Biochemist: The target is a bacterial DUF222 domain-containing protein: MNETLRDELLEMARRDRTVRAELVASGELFGGYESRMALVHERNARGLRRIIESIGWPGADVVGADGAEAAWIVLQHAIGEPDLLRRALPLLQAAARDGRASPGHAAMLEDRIRFFEGRPQRYGTQFDWDADGNLSPGDVEDPQGLDERRRAVGLPPLADQMEEARSRAASEGEQPPPDHKAYARARDEWAASVGWRAD

The starting minibinder is: SAYRPLLDAFDAFMAREDRAAGKAELTRSEADRLIARFARQYLARPDNRIRLDVDELARELEGLAAFMRRLGFGNPVRPDPQ

Predicted complex (target, then binder):
């Protein structure tokens, strides 16, 4: 157990949670992914990068279950750092195979990378607004085998996770876009601008 | 990309307008007027590369605002589903 690294990771996750809660509570709808939130994610990403460069994935055997959960949260929120997520994926997958990290987190990370890269997901874990105004996973590989793949990595059935995501969005006042085509274009342009996609 | 300057400028504009409004929610009419004002100002910039008219850019900015909110809301701190 490395208590210093554990405490650092826990503080990163706490700061992230605090700023997000403030933005949700304030109702700053036009400022959604506001510069304060992005700055927290960027600072945390730098900290996690240093940790990974030093010891690899900070698994539960080193930082405890809560520290590993915090590292996961920091990683998945580092959406402005595609290289970090891409480099971390094989490390997280290996840690999951060794029982030092969640197989579900590894599955979600793979899907997050695929989602921002514009590729079909494998586990359907990333939800976004569809043309009908619903949060949905979009394109998923082999839909007939999806819940079996999810079960194998410890994820609940897709329908349950989708219901939870939609309920949370509603409770936080999130609304679908009025113009889905403009929304999708903005998403694609943002992904290209941070390096998820070429051109 | 050319889209990054638009993203940054719009985010800064909306943050200022949210601050000016305080905790009061903008009406739809107020939000539409603010977005149209930003669109006119952005299109007049000497470094502008956007080739849309004001109404077209305003529609794009509504989509952008919705995506930025999705990034903020859709990035919650929570444990794995069990």
């Amino acid at each position: 157990m490395n208590e210093t690294l554990r405490d650092e990771l826990l503080e990163m996750a706490r700061r992230d949670r605090t700023v997000r809660a403030e933005l949700v509570a304030s109702g700053e709808l036009f400022g959604g992914y506001e510069s304060r939130m992005a700055l927290v994610h960027e600072r945390n990403a730098r900290g996690l990068r240093r940790i990974i460069e030093s010891i690899g994935w900070p698994g539960a055997d080193v930082v405890g279950a809560d520290g590993a959960e915090a590292a996961w949260i920091v990683l998945q929120h580092a959406i402005g750092e595609p290289d970090l997520l891409r480099r971390a994926l094989p490390l997280l997958q290996a840690a999951a195979r060794d029982g030092r990290a969640s197989p579900g987190h590894a599955a979600m990370l793979e899907d997050r990378i695929r989602f921002f890269e514009g590729r079909p997901q494998r586990y359907g874990t990333q939800f976004d607004w569809d043309a009908d105004g619903n949060l949905s996973p979009g394109d998923v590989e082999d839909p007939q085998g999806l819940d079996e793949r999810r079960r194998a990595v410890g994820l609940p059935p897709l329908a349950d996770q989708m219901e939870e995501a939609r309920s949370r969005a509603a409770s936080e006042g999130e609304q679908p876009p009025p113009d889905h085509k403009a929304y999708a274009r903005a998403r694609d342009e943002w992904a290209a601008s941070v390096g998820w996609r070429a051109d | 990309s050319a889209y990054r300057p638009l993203l940054d400028a719009f985010d800064a504009f909306m943050a200022r307008e949210d601050r000016a409004a305080g905790k009061a929610e903008l009406t739809r009419s107020e939000a539409d007027r603010l977005i149209a004002r930003f669109a006119r100002q952005y299109l007049a910039r000497p470094d502008n590369r956007i080739r849309l008219d004001v109404d077209e850019l305003a529609r794009e900015l509504e989509g952008l605002a919705a995506f930025m909110r999705r990034l903020g809301f859709g990035n919650p701190v929570r444990p794995d589903p069990q």

Structural biologist: All structures and outcomes here are computed predictions, with no measurements behind them.

Biochemist: What happens with glutamine in place of the binder's Pro81?

Structural biologist: This loop proline has no lasting contact with the target. The variant is far less likely to bind, by the model, than the starting design, our reference. It cannot be placed reliably on the target. Proline may restrain the tail, but the contacts offer no explanation.

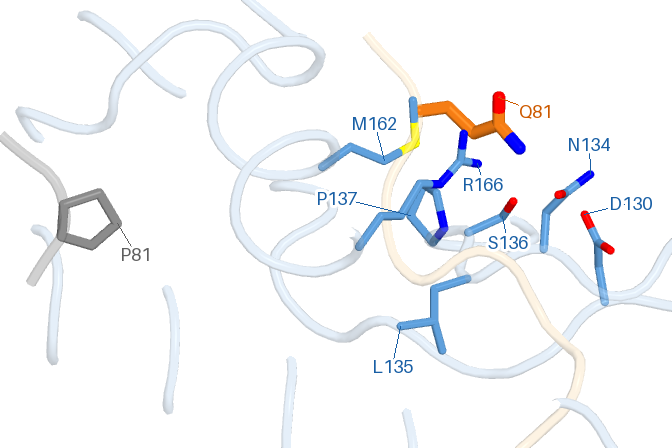
Glutamine (orange) in place of binder Pro81 (gray), overlaid on the reference pose, with target residues including Leu135 and Pro137 in blue. Each close-up shows one of several predicted models, with close polar atoms joined by dashes; the discussion ignores those that don't recur across predictions.

Biochemist: And glycine in place of Ala66?

Structural biologist: Ala66, in the binder's third helix, rests against target Pro177 and Tyr183. The predicted loss is large, and no dependable pose emerges. Removing the methyl group probably costs both packing and helix stability.

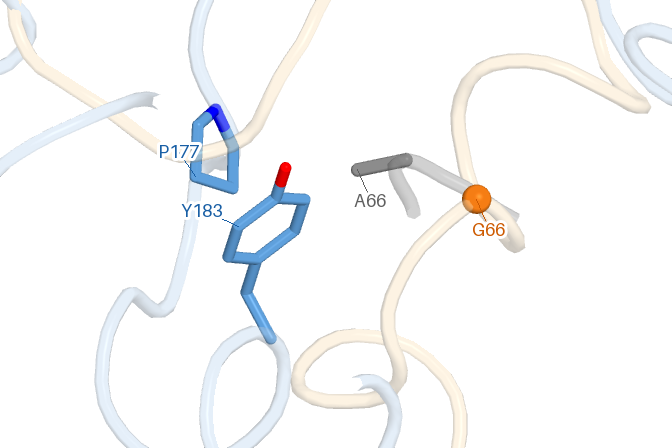
Glycine in place of Ala66, overlaid on the reference pose beside target Pro177 and Tyr183.

Biochemist: What about phenylalanine in place of Leu7?

Structural biologist: This first-helix leucine only grazes target Trp190 and Ser193. The variant is far superior by the score and becomes the reference. Phe7 lies against target Glu189 and Trp190, and the binder shifts, adding contacts around target Glu28, Phe30 and Gly31, while its Leu71 leaves target Ile79. The larger ring plausibly fills space that leucine cannot, helping to seat the helix.

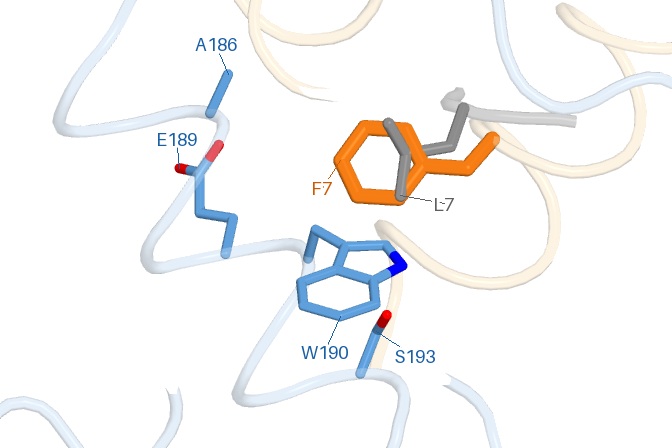
Phenylalanine in place of Leu7, with target Glu189, Trp190 and Ser193.

Biochemist: How does tyrosine in place of Leu64 fare?

Structural biologist: Leu64, in the third helix, now touches target Trp190. The mutation brings a predicted gain and is carried forward. Tyrosine keeps that contact and reaches target Gly32. Binder Ser1 also meets target Ser193, while binder Met14 parts from target Gly31. An aromatic ring may better span the gap between the tryptophan and the target's glycine-rich loop.

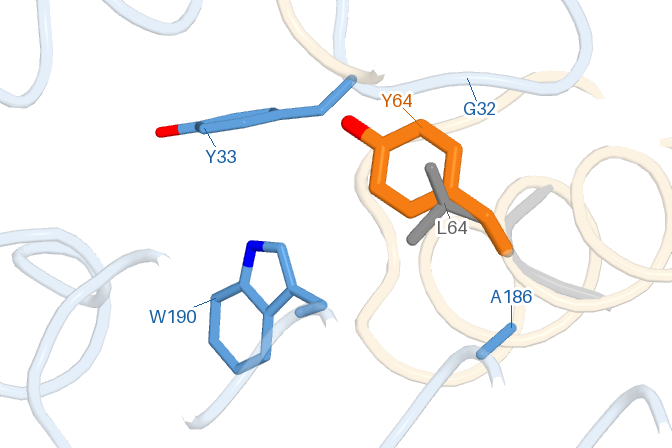
Tyrosine in place of Leu64, with target Gly32, Tyr33 and Trp190.

Biochemist: And phenylalanine in place of Asn75?

Structural biologist: This loop asparagine touches target Leu29 and shares a backbone hydrogen bond with target Phe30. The variant is about level by the score, so the reference stands. The ring meets target Arg20, Val24 and Leu29, and the backbone bond moves to that leucine. Backbone pairing, which either residue can supply, may matter more here than added bulk.

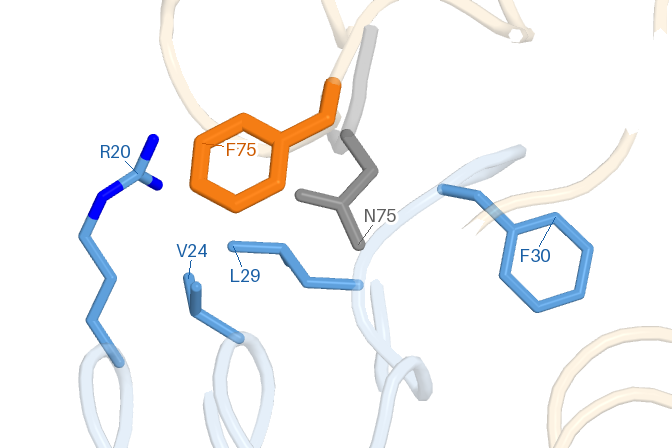
Phenylalanine in place of Asn75, with target Arg20, Val24, Leu29 and Phe30.

Biochemist: What does tryptophan in place of Met14 do?

Structural biologist: Met14 leans on target Phe30 from the first helix. Predicted binding is essentially unchanged, and methionine stays. Tryptophan covers target Gly31 as well as Phe30, but the smaller hydrophobic side chain seems sufficient.

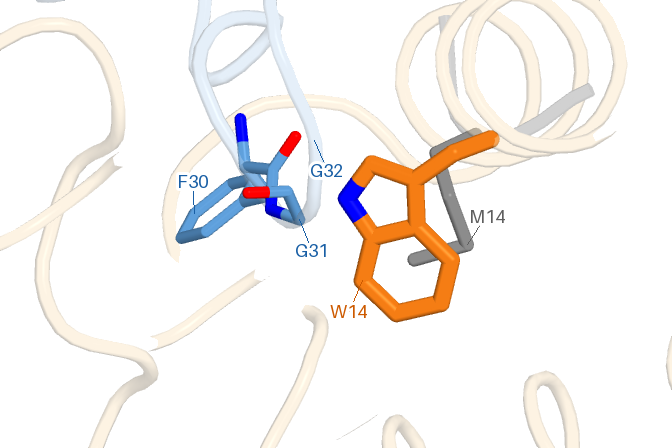
Tryptophan in place of Met14, with target Phe30, Gly31 and Gly32.

Biochemist: And tryptophan in place of Phe73?

Structural biologist: From its loop, Phe73 nestles among target Tyr33, Met37, His41, His77 and Ile79. The variant is inferior by the score and is set aside. In a shifted pose, tryptophan instead touches target Leu23, Val24 and Glu174, with hydrogen bonds to the Leu23 backbone and, through its own backbone, to target Arg20. The indole is probably too bulky for the site phenylalanine occupies.

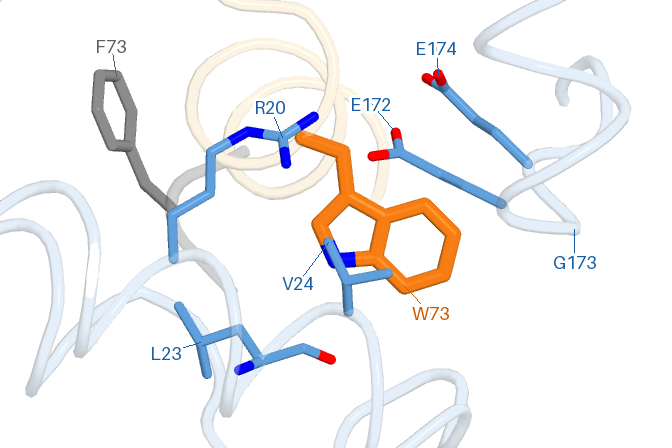
Tryptophan in place of Phe73, with the reference binder overlaid on the new pose near target Arg20, Leu23, Val24 and Glu174.

Biochemist: What comes of aspartate in place of Glu60?

Structural biologist: This third-helix glutamate contacts target Ala186 and forms a salt bridge with target Arg185. The result is a predicted loss. The bridge survives, but the pose moves: binder Asp11 loses its packing and hydrogen bond with target Tyr33, and binder Asp18 approaches the similarly charged target Glu34. Holding the bridge with a shorter side chain may pull the binder out of position.

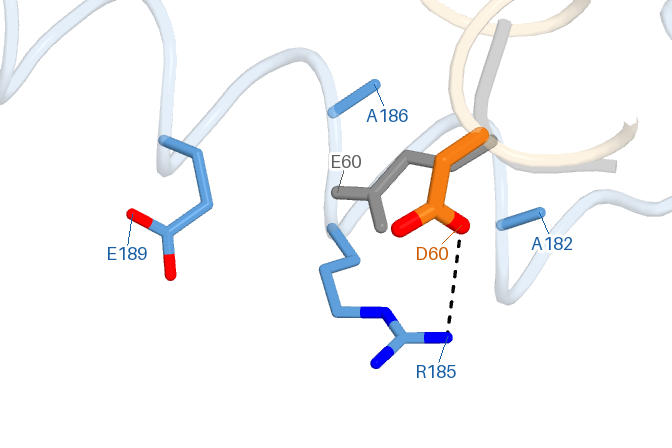
Aspartate in place of Glu60, with target Arg185 and Ala186.

Biochemist: How about tyrosine in place of Arg4?

Structural biologist: Arg4, early in the first helix, touches target Ser193. The model finds the variant about as likely to bind, so it is not adopted. Tyrosine also reaches target Val194, but extra contact at this edge apparently adds little.

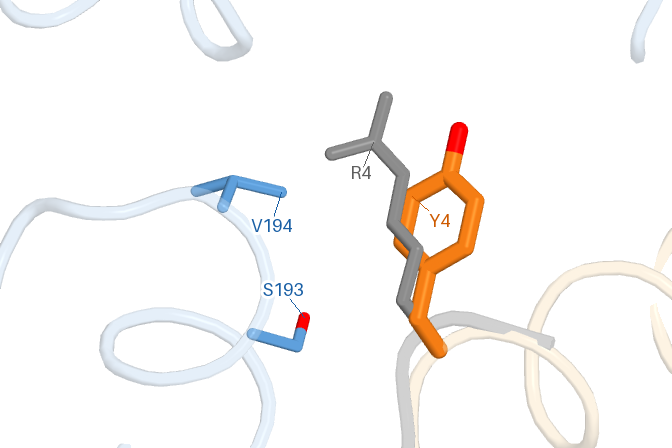
Tyrosine in place of Arg4, with target Ser193 and Val194.

Biochemist: And arginine in place of Glu62?

Structural biologist: Glu62 sits against target Pro178 from the third helix. By the score it is roughly a tie, leaving the reference as it is. Arginine finds no stable partner on the target, which suggests the proline contact is dispensable.

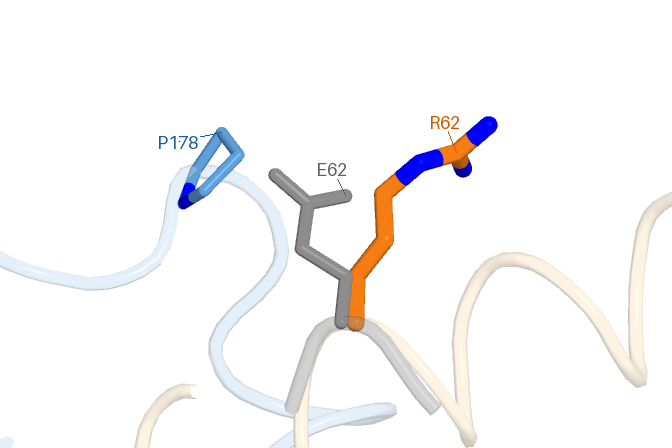
Arginine in place of Glu62, with target Pro178.

Biochemist: What happens with methionine in place of Asp18?

Structural biologist: Asp18, in the first helix, touches target Glu28 and Phe30 and hydrogen-bonds to the latter's backbone. This variant is more likely to bind, by the model, and becomes the reference. Methionine gives up that bond and settles against target Gly27 and Phe30. Among other adjustments, binder Tyr64 gains a hydrogen bond to the backbone of target Tyr33. An uncharged, flexible side chain probably suits a spot flanked by an aromatic ring and an acid.

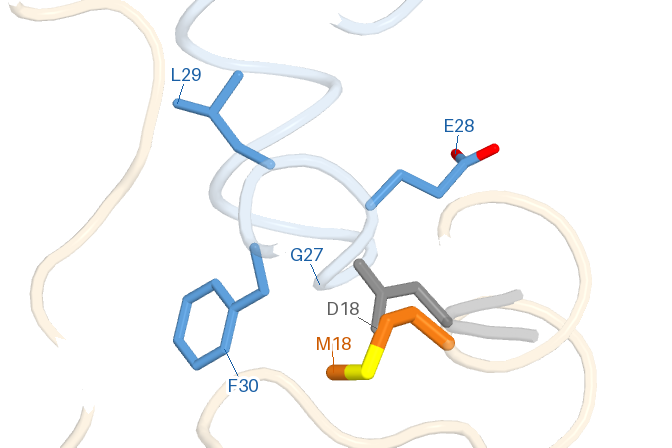
Methionine in place of Asp18, with target Gly27, Glu28 and Phe30.

Biochemist: And phenylalanine in place of Arg70?

Structural biologist: This third-helix arginine lies against target Trp129 and Leu135, hydrogen-bonds to the backbone of target Phe127 and forms a salt bridge with target Glu174. A large predicted loss follows. The binder docks differently, with the ring on target Asp128 and Trp129. Phenylalanine cannot reproduce the polar interactions, which likely anchor the helix.

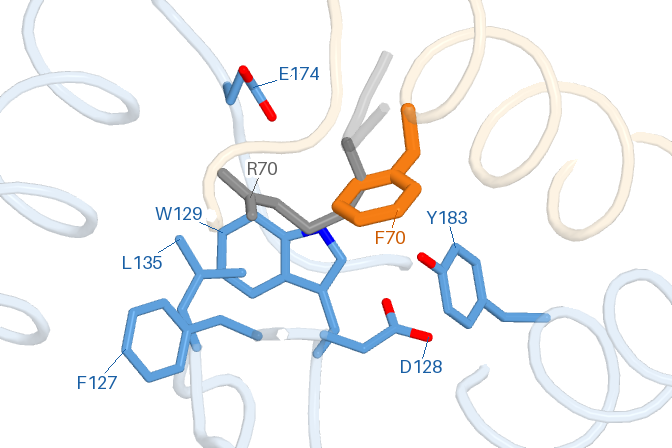
Phenylalanine in place of Arg70, with target Phe127, Asp128, Trp129 and Glu174.

Biochemist: What about proline in place of Arg4?

Structural biologist: The arginine still rests on target Ser193. The prediction hardly moves, and the reference holds. Proline touches the same serine, and is probably tolerated because a helix accommodates it most easily near its start.

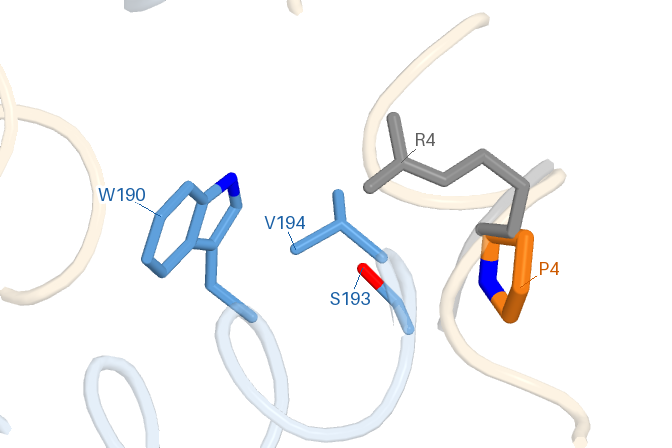
Proline in place of Arg4, with target Trp190, Ser193 and Val194.

Biochemist: How does leucine in place of Gly63 fare?

Structural biologist: Gly63, in the third helix, just brushes target Tyr183 and Ala186. By the score, the variant is far inferior. Leucine contacts target Ala182 and Tyr183, but binder Phe7 loses its packing against target Glu189, as does binder Arg59 against target Asp179. The added bulk may wedge the helices apart.

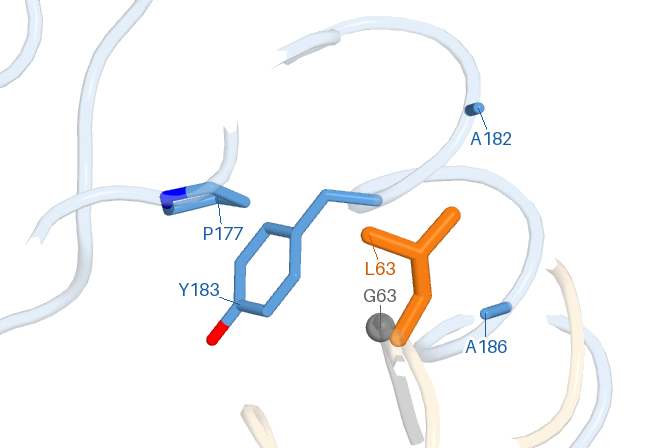
Leucine in place of Gly63, with target Ala182, Tyr183 and Ala186.

Biochemist: And lysine in place of Leu52?

Structural biologist: This loop leucine makes no consistent target contact. There is no clear predicted gain or loss, so leucine remains. Lysine puts its positive charge near target Arg185, but solvent may soften the repulsion.

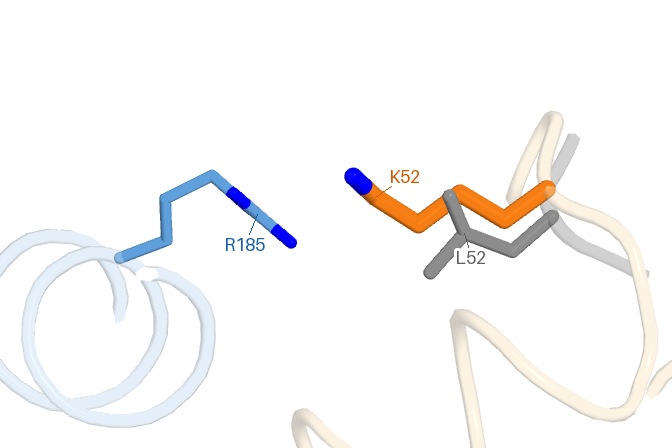
Lysine in place of Leu52, with target Arg185.

Biochemist: What does asparagine in place of Glu60 do?

Structural biologist: Glu60 now touches target Ala182 and retains its salt bridge to target Arg185. The variant is comparable by the score and is not kept. Asparagine only skims that helix, while contacts appear elsewhere, including binder Met68 with target Ile79. The bridge therefore looks optional, and aspartate's trouble may be short reach combined with charge.

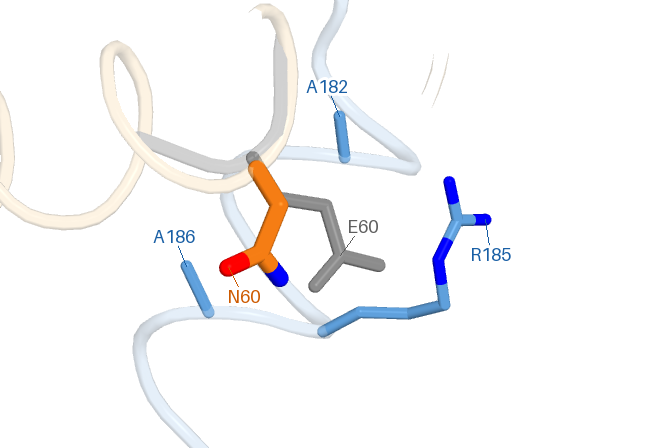
Asparagine in place of Glu60, with target Ala182, Arg185 and Ala186.

Biochemist: Which design ranks highest overall?

Structural biologist: The one combining Phe7, Met18 and Tyr64. By the model, it has a confident interface and is far more likely to bind than the start: SAYRPLFDAFDAFMAREMRAAGKAELTRSEADRLIARFARQYLARPDNRIRLDVDELARELEGYAAFMRRLGFGNPVRPDPQ

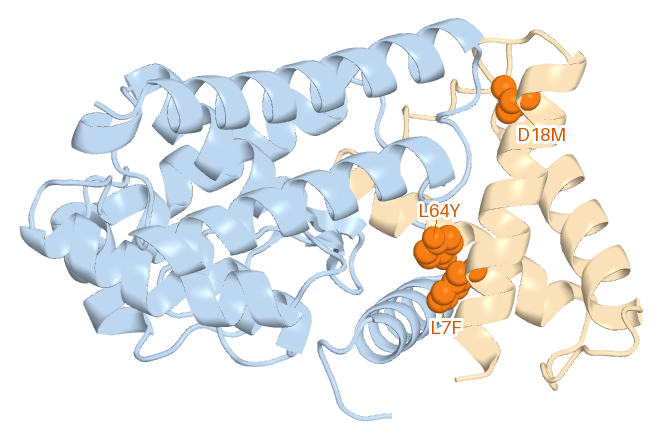
The final complex, with the target pale blue, the binder pale orange and side chains that differ from the start as orange spheres.

Biochemist: So what does this target want from a binder?

Structural biologist: The predictions favor aromatic rings at binder positions 7 and 64, around target Trp190, and an uncharged, hydrophobic side chain at 18, beside target Phe30. They favor keeping the binder's Arg70 for its salt bridge and hydrogen bond, Phe73 for its fit near target Tyr33 and His77, and the small Gly63 and Ala66 facing target Tyr183. Binder Phe67 and Met68 also contact target Trp190, though no variant tests them.

On the binder, they argue against bulk at 63, a larger ring at 73, glycine at 66, aspartate at 60, phenylalanine at 70 and, for unclear reasons, glutamine at 81. Positions 4, 14, 52, 62 and 75 tolerate the mutations tried without benefiting, so added contact alone does not ensure better predicted binding.